# Tuning a minibinder against a bacterial polyketide cyclase/dehydrase

The surface this binder covers is a patchwork of strands, loops and helix, with hydrophobic side chains lying beside positively charged ones. It belongs to a bacterial polyketide cyclase/dehydrase, and the binder is a helical protein of 78 residues. All structures and outcomes here are computed, and no binding has been measured.

Target sequence: MTKVSVSASMPVRPDQAWATASDLSRFGEWLALHEGWRGDVPSEIKTGTVLTSVISVKGLRNRITWSVTSYDPPNGMTLSGEGKAGVKALLELKLRPDGDGAKGELDVEFTGPGMFGPISAAVGRTLKGDLHKSLEKLAQLVD

Starting binder: SKEDAEFLADVGFIAFFAGGDEENKERFAEKKREIVRKHPEYADLVEPLRERLGITDPERIAAFLETVERLIAERARQ

In silico complex, binder last:
């Protein structure tokens, strides 16, 4: 299992940041690895919504089918994903008030065959860097 | 080492996000060449990656990754 948690400050309050952060059509502007969605993207997100994303890692594309397991605007959402070869993922985005702005948190878990020890740690370090940059880009987008 | 961590990340991402996808076949070949160029000390471990990148069987992927980790640990003791 590879588990990554990153956070960044947002210059706007949670409800304002949420409008951008939850806009599926804009994920490609800030979320590392995200290339796009396959199939129809629903106009409304709710628990049970199913989405298929195309993710690019080191020039390799994969598809992950996500199920929204929690949707709590403007506080956050959780997606549970399944990819090929026994890969599973959990993505959680949270926003909370922080003064006149917000604190954004992005938690990602990956489970896959052989994801133990040094390989899991190395993957985790790379993802942490990419995801932290993603939150910084989101902060710039919402400003 | 820093080089070892970079190699492990490359192998991990390929195995973690790859799986029998034909549209990635040429991208896998290019990535293999890039890994060999970046990590010539691990070239012999990279040669079987082409066969492994086409594997969708989780048990075979896990066995391959365990082998890679063991061989890297052995070389680090030298």
């Amino acid at each position: 299992m590879t588990k990554v948690s990153v956070s960044a400050s947002m210059p706007v309050r949670p409800d304002q940041a949420w409008a951008t952060a939850s806009d599926l059509s804009r994920f490609g502007e800030w979320l590392a690895l995200h290339e796009g969605w396959r199939g129809d993207v629903p106009s409304e997100i709710k628990t049970g919504t199913v989405l298929t994303s195309v993710i690019s890692v080191k020039g390799l594309r994969n598809r992950i089918t996500w199920s929204v397991t929690s949707y709590d605007p403007p506080n956050g959402m959780t997606l549970s994903g399944e990819g090929k070869a026994g890969v599973k993922a959990l993505l959680e985005l949270k926003l909370r008030p922080d003064g006149d702005g917000a604190k954004g948190e992005l938690d990602v878990e990956f489970t896959g065959p052989g994801m133990f020890g040094p390989i899991s740690a190395a993957v985790g370090r790379t993802l942490k860097g990419d995801l932290h940059k993603s939150l910084e880009k989101l902060a710039q987008l919402v400003d | 080492s820093k080089e070892d961590a970079e190699f492990l990340a490359d192998v991990g991402f390929i195995a973690f996000f790859a799986g029998g996808d034909e549209e990635n076949k040429e991208r896998f070949a290019e990535k293999k060449r890039e890994i060999v160029r970046k990590h010539p000390e691990y070239a012999d471990l990279v040669e079987p990656l082409r066969e492994r990148l086409g594997i969708t069987d989780p048990e075979r992927i896990a066995a391959f990754l365990e082998t890679v980790e063991r061989l890297i640990a052995e070389r680090a003791r030298q």

Each mutant is built on and compared with the reference, the best design so far. Edits are always in the binder.

## 1. G12A

Problem: G12, in helix 1, grazes target M115, I119 and V123. What does adding a methyl group do?

Solution: The mutant ranks better and becomes the reference. A12 only brushes target I119 and V123, while binder F13 gains contact with target F110. Alanine probably helps by steadying the helix.

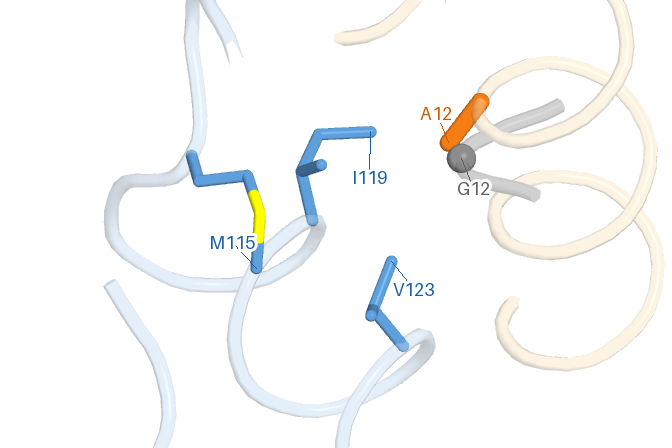
G12A near target M115, I119 and V123, with the old side chain gray, the new one orange and target residues blue. The close-ups each come from a single predicted structure, whose polar contacts are dashed; the discussion ignores those that don't recur across predictions.

## 2. A9P/A12Q

Problem: In helix 1, A9 rests on target A122, and A12 skims I119 and V123. Can proline and glutamine replace them?

Solution: This pair ranks far worse, with no reliable bound structure predicted. Proline may disrupt the helix, or glutamine may crowd a hydrophobic spot; the two effects cannot be separated.

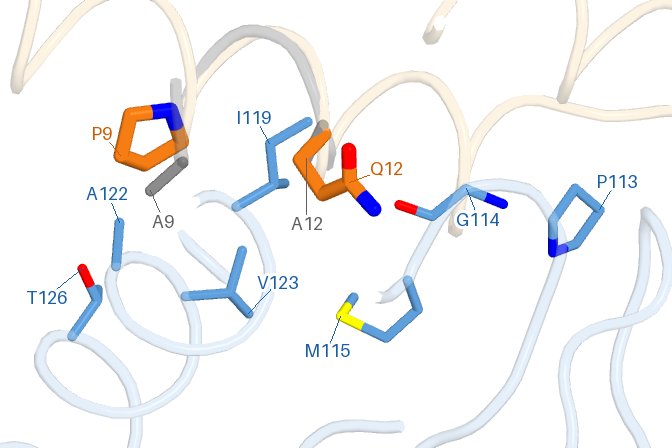
A9P/A12Q with target I119, A122 and V123.

## 3. F13N

Problem: F13, in helix 1, lies against target V57, K58, F110, V123, T126 and L127. How does asparagine fare there?

Solution: It is inferior by the score. N13 hydrogen-bonds to the target's V57 backbone and touches K58 and L60, but loses the ring's other partners. A small polar group apparently cannot fill this largely hydrophobic pocket.

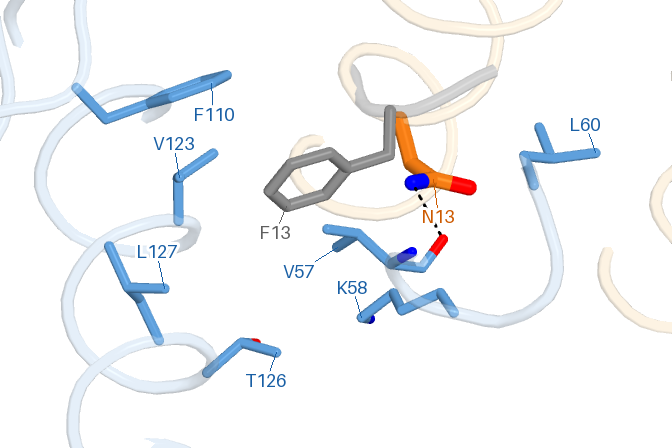
F13N among target V57, K58, F110, V123, T126 and L127.

## 4. F28H

Problem: F28, in helix 2, leans on target L60. Does a more polar ring change anything?

Solution: The mutant ranks about the same, so the reference stays. H28 still meets target L60, suggesting that either ring serves.

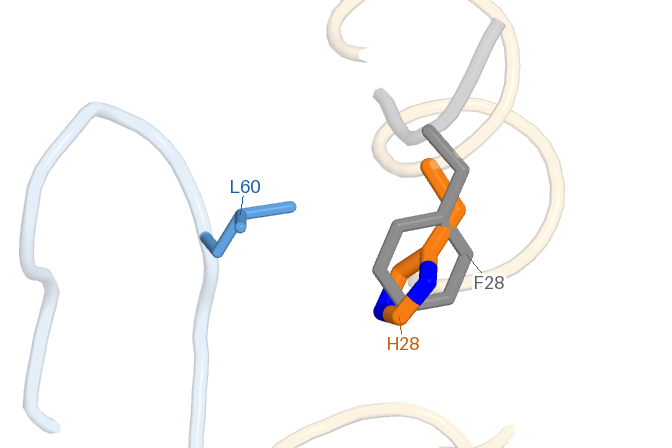
F28H beside target L60.

## 5. E23R/N24R

Problem: Loop residue E23 forms a salt bridge with target R61, and N24, in helix 2, hydrogen-bonds to that arginine's backbone. What if both become arginine?

Solution: The result is far inferior by the score, and the binder's placement becomes uncertain. Added positive charge beside target R61 plausibly causes repulsion, though neither edit is tested alone.

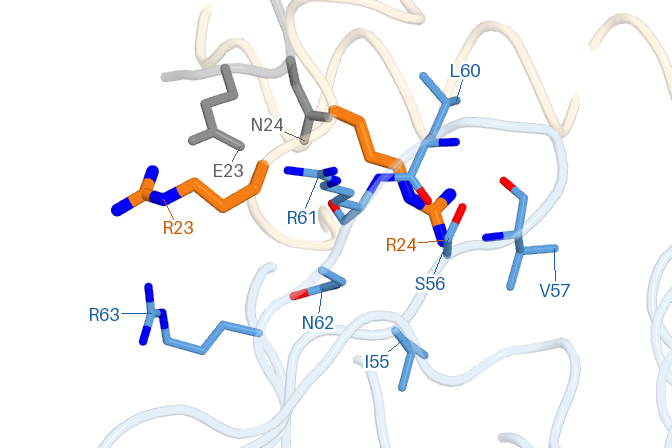
E23R/N24R laid onto the reference pose, near target L60, R61, N62 and R63.

## 6. A5E/E69Q

Problem: A5, in helix 1, just reaches target A122 and R125, while E69, in helix 4, sits against P118. What follows from adding one acid and removing another?

Solution: The mutant is superior by the score, and both edits enter the reference. E5 lies against target A122 and forms a salt bridge with R125, and Q69 settles on I119. Charge pairing or a neutral group beside the isoleucine could each contribute.

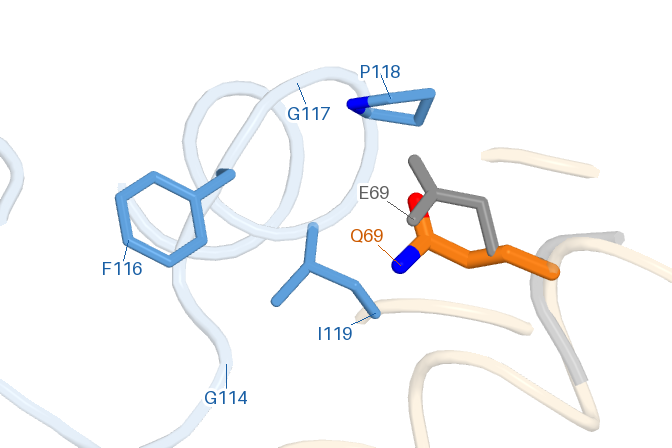
E69Q near target G117, P118 and I119.

## 7. I61R

Problem: Binder I61, in helix 4, contacts target A85 and P113. Does arginine suit this spot?

Solution: It ranks worse. The arginine keeps target A85 and hydrogen-bonds to its backbone, but leaves P113. These nonpolar loop residues seem to prefer a compact hydrophobic partner.

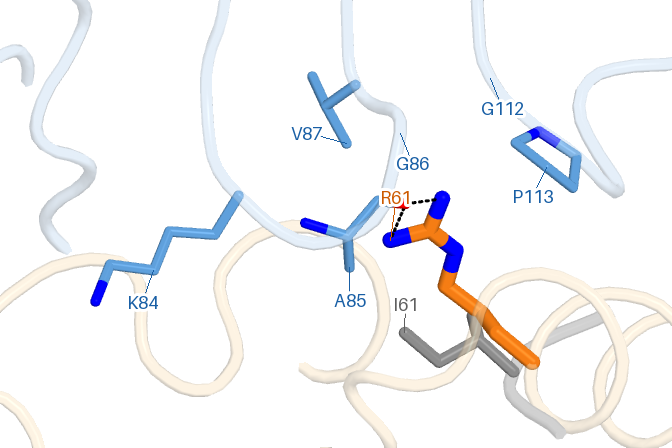
I61R near target A85, G86 and P113.

## 8. D10W/I14K

Problem: In helix 1, D10 forms a salt bridge with target K58, and I14 touches L60. How do tryptophan and lysine compare?

Solution: They rank far worse, and the prediction finds no convincing complex. Removing the acid and placing a positive charge against a leucine are both plausible causes.

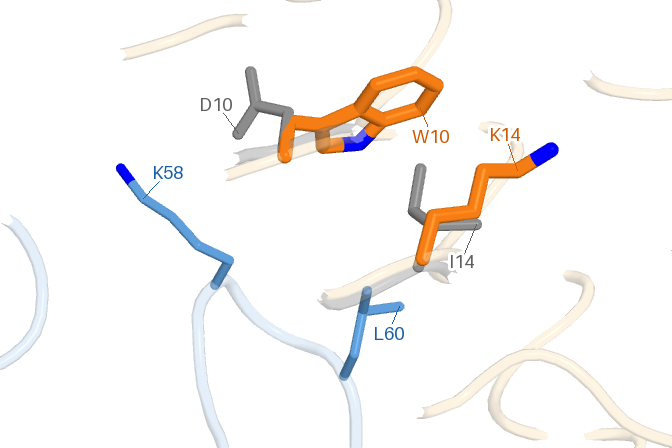
D10W/I14K with target K58 and L60.

## 9. A9S

Problem: A9, in helix 1, touches target K58 and A122. What does a hydroxyl group bring?

Solution: The score is essentially level, and A9 stays. S9 keeps target A122, gives up K58 and hydrogen-bonds to T126. Serine seems small enough to fit, but its new bond brings no evident advantage.

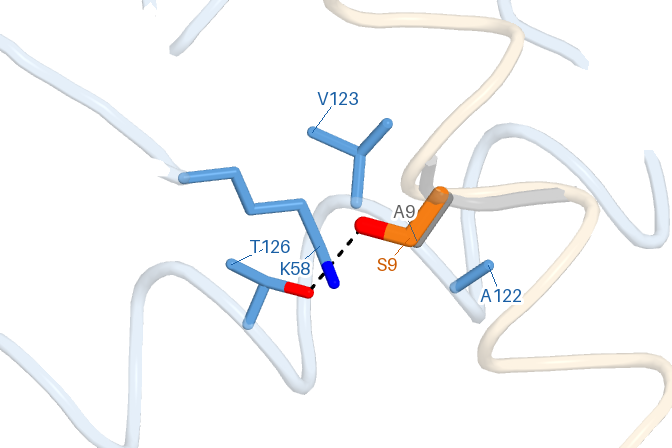
A9S near target K58, A122 and T126.

## 10. G20E/P58F

Problem: Loop residue G20 lightly touches target N62, R63 and K84, and P58, in helix 4, rests on P113. What do larger side chains do here?

Solution: The mutant is inferior by the score. F58 spreads over target A85, G86 and P113, while E20 finds no lasting partner. The contacts leave the decline unexplained, though losing glycine or proline may alter the backbone.

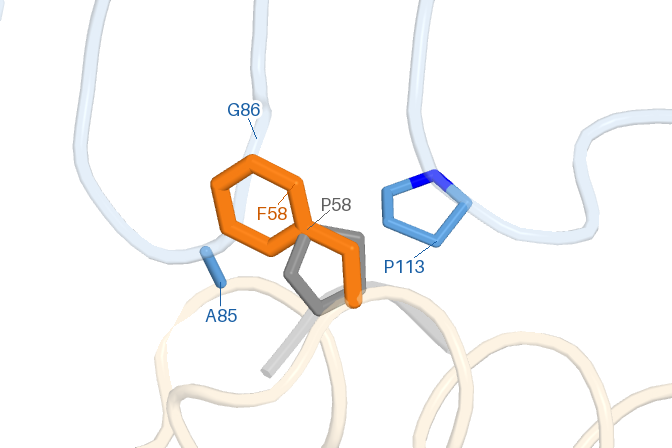
P58F with target A85, G86 and P113.

## 11. D10G

Problem: D10, in helix 1, pairs with target K58. What happens when its side chain is removed?

Solution: This single edit ranks far worse. G10 makes no persistent contact, and binder L8 and F13 lose target P118 and F110, respectively. The salt bridge probably anchors the helix, although glycine may also loosen the helix itself.

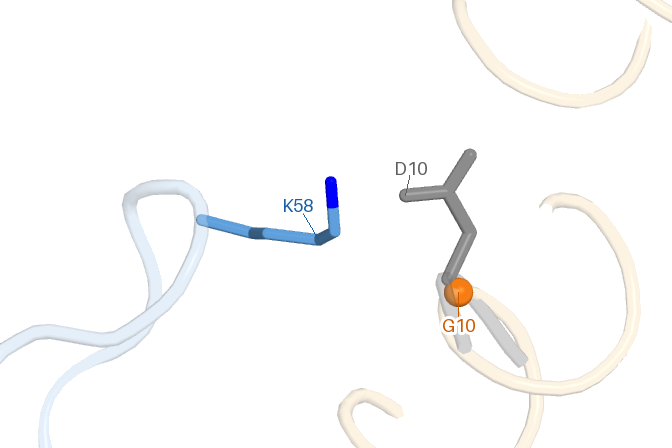
D10G beside target K58.

## 12. E6Q/L8F

Problem: In helix 1, E6 grazes target K58, and L8 covers P118 and I119. Do an amide and an aromatic ring make a difference?

Solution: The ranking hardly moves, and neither edit is kept. Q6 has no regular contact, while F8 covers the same residues as leucine. That patch appears to accept either hydrophobic shape.

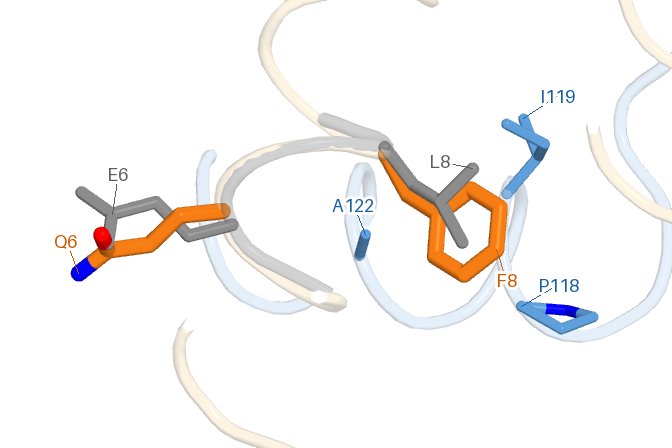
E6Q/L8F with target P118, I119 and A122.

## 13. E5K/Q69N

Problem: E5, in helix 1, touches target A122 and pairs with R125; Q69, in helix 4, touches I119. What comes of reversing the charge and shortening the amide?

Solution: The mutant ranks worse. K5 sits near the like-charged target R125, and N69 moves from I119 to P118. Repulsion is a likely contributor, but both changes may matter.

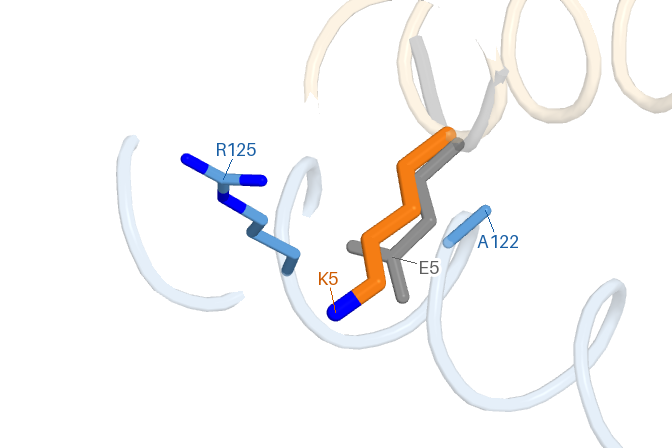
E5K near target A122 and R125.

## 14. E23N/K31L

Problem: Loop residue E23 pairs with target R61. K31, in helix 2, hydrogen-bonds to the backbone of target K58 despite their like charges. What if both binder residues become neutral?

Solution: The pair is inferior by the score. N23 scarcely reaches target R61, L31 lies on K58 and L60, and binder N24 and R27 lose packing against R61. That rearrangement may outweigh any relief from repulsion.

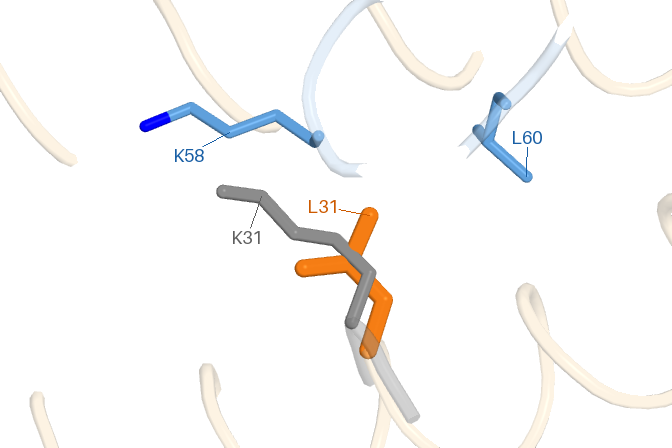
K31L with target K58 and L60.

## 15. I14L/F16L

Problem: In helix 1, I14 touches target L60, and F16 contacts V87, F110, G112, P113 and M115. How does leucine do at both positions?

Solution: The mutant ranks better and takes over as the reference. L14 keeps target L60, and L16 keeps V87, G112 and P113. Binder F17 now reaches target V87 and F110, and binder G20 forms a backbone hydrogen bond with target R63. The smaller L16 may make room for F17, while L14 may favor the helix; neither can be credited alone.

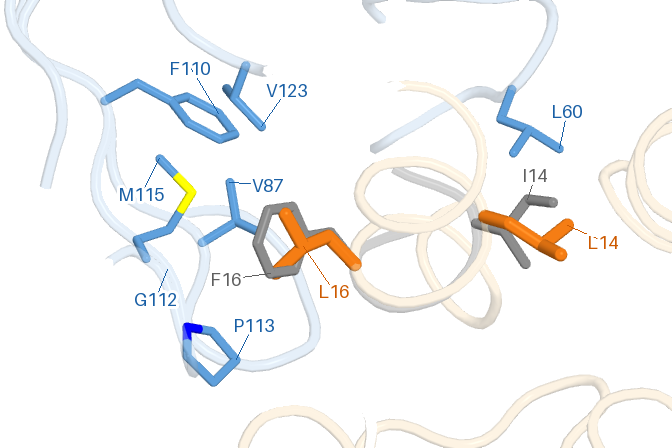
I14L/F16L with target L60, V87, F110, G112 and P113.

## 16. E5Y/F13Q

Problem: In helix 1, E5 pairs with target R125, and F13 fills the pocket around V57, F110, V123 and L127. Can tyrosine and glutamine stand in?

Solution: They are far inferior by the score, with no dependable binding position modelled. A polar residue at 13 probably hurts, as in mutant 3, and losing the acid may add to the cost.

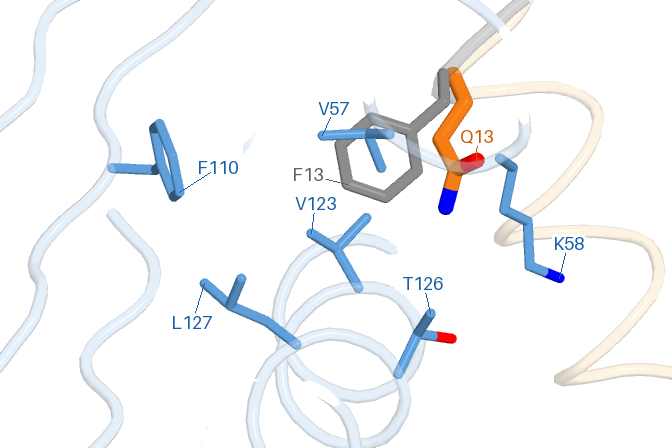
F13Q among target V57, F110, V123 and L127.

## 17. G19D

Problem: Loop residue G19 skims target K84. What does an acid do near this lysine?

Solution: The mutant ties with the reference, roughly, and is not kept. D19 also only skims target K84, and seems too peripheral to form a salt bridge.

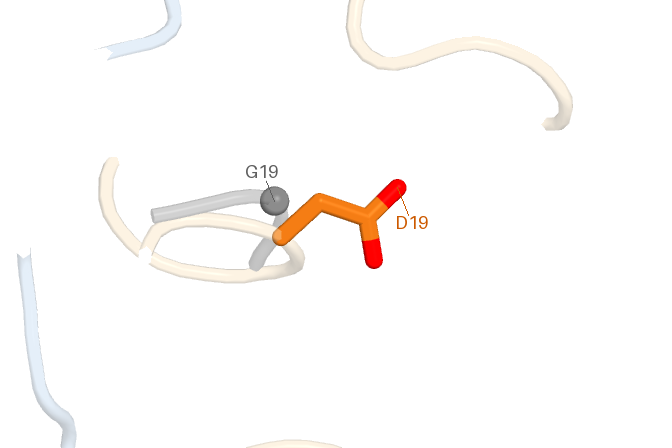
G19D, with no target residue close enough to be drawn.

## 18. F13M/L14Y

Problem: In helix 1, F13 spans target V57, K58, F110, V123, T126 and L127, and L14 meets L60. What if the aromatic ring moves one position along?

Solution: This ranks worse. M13 no longer reaches target T126 or L127, and Y14 only brushes L60. Thinner packing at either position could be responsible.

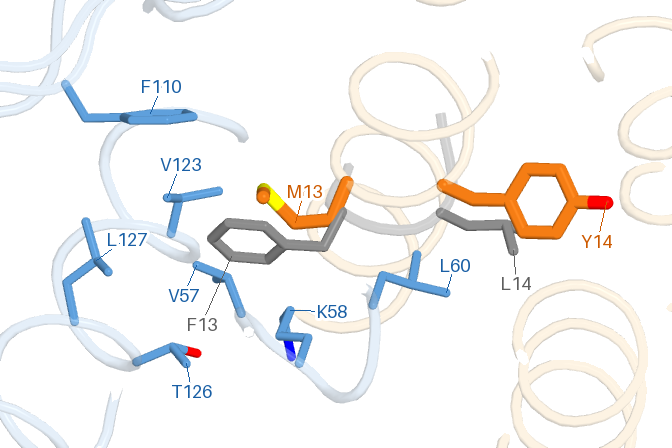
F13M/L14Y with target V57, L60, F110, V123, T126 and L127.

## 19. E23Y/K31D

Problem: Loop residue E23 pairs with target R61, while K31, in helix 2, touches L60 near the like-charged K58. How do tyrosine and aspartate fare?

Solution: The score is about unchanged, and the reference stands. Y23 grazes target L60 and R61, and D31 keeps L60 without pairing with K58. Reduced repulsion may offset the lost salt bridge, or neither may matter much.

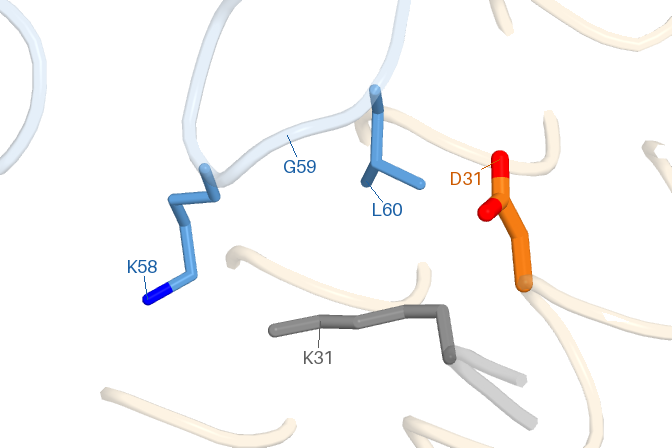
K31D near target K58, G59 and L60.

## What this target wants

The best design is mutant 15, carrying A5E/G12A/I14L/F16L/E69Q. It ranks far better than the start, and its interface is predicted with confidence.

Final binder: SKEDEEFLADVAFLALFAGGDEENKERFAEKKREIVRKHPEYADLVEPLRERLGITDPERIAAFLETVQRLIAERARQ

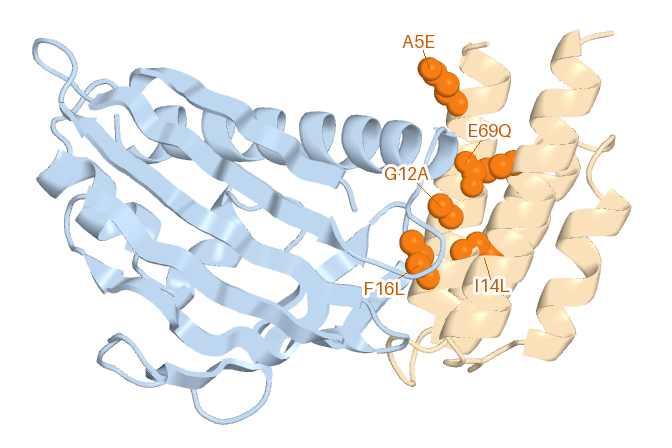
The final complex, with the target pale blue, the binder pale orange and side chains that differ from the start as orange spheres.

The predictions favor an interface carried by helix 1, with F13 in the pocket formed by target V57, F110, V123 and L127, and D10 paired with target K58. Around these they favor alanine at 12, a small residue at 9 and, on evidence from paired edits, leucines at 14 and 16 and an acid at 5 facing target R125. F17 packs broadly against the target's strands but is never varied.

In helix 4, the favored design sets hydrophobic I61 on target P113 and neutral Q69 on I119. Binder positions 8, 19 and 28 tolerate the replacements tried.

The predictions argue against polar residues at 13, removing the acid at 10 and arginine at binder position 61. Less directly, they discourage proline within helix 1 and added positive charge facing target K58, R61 or R125.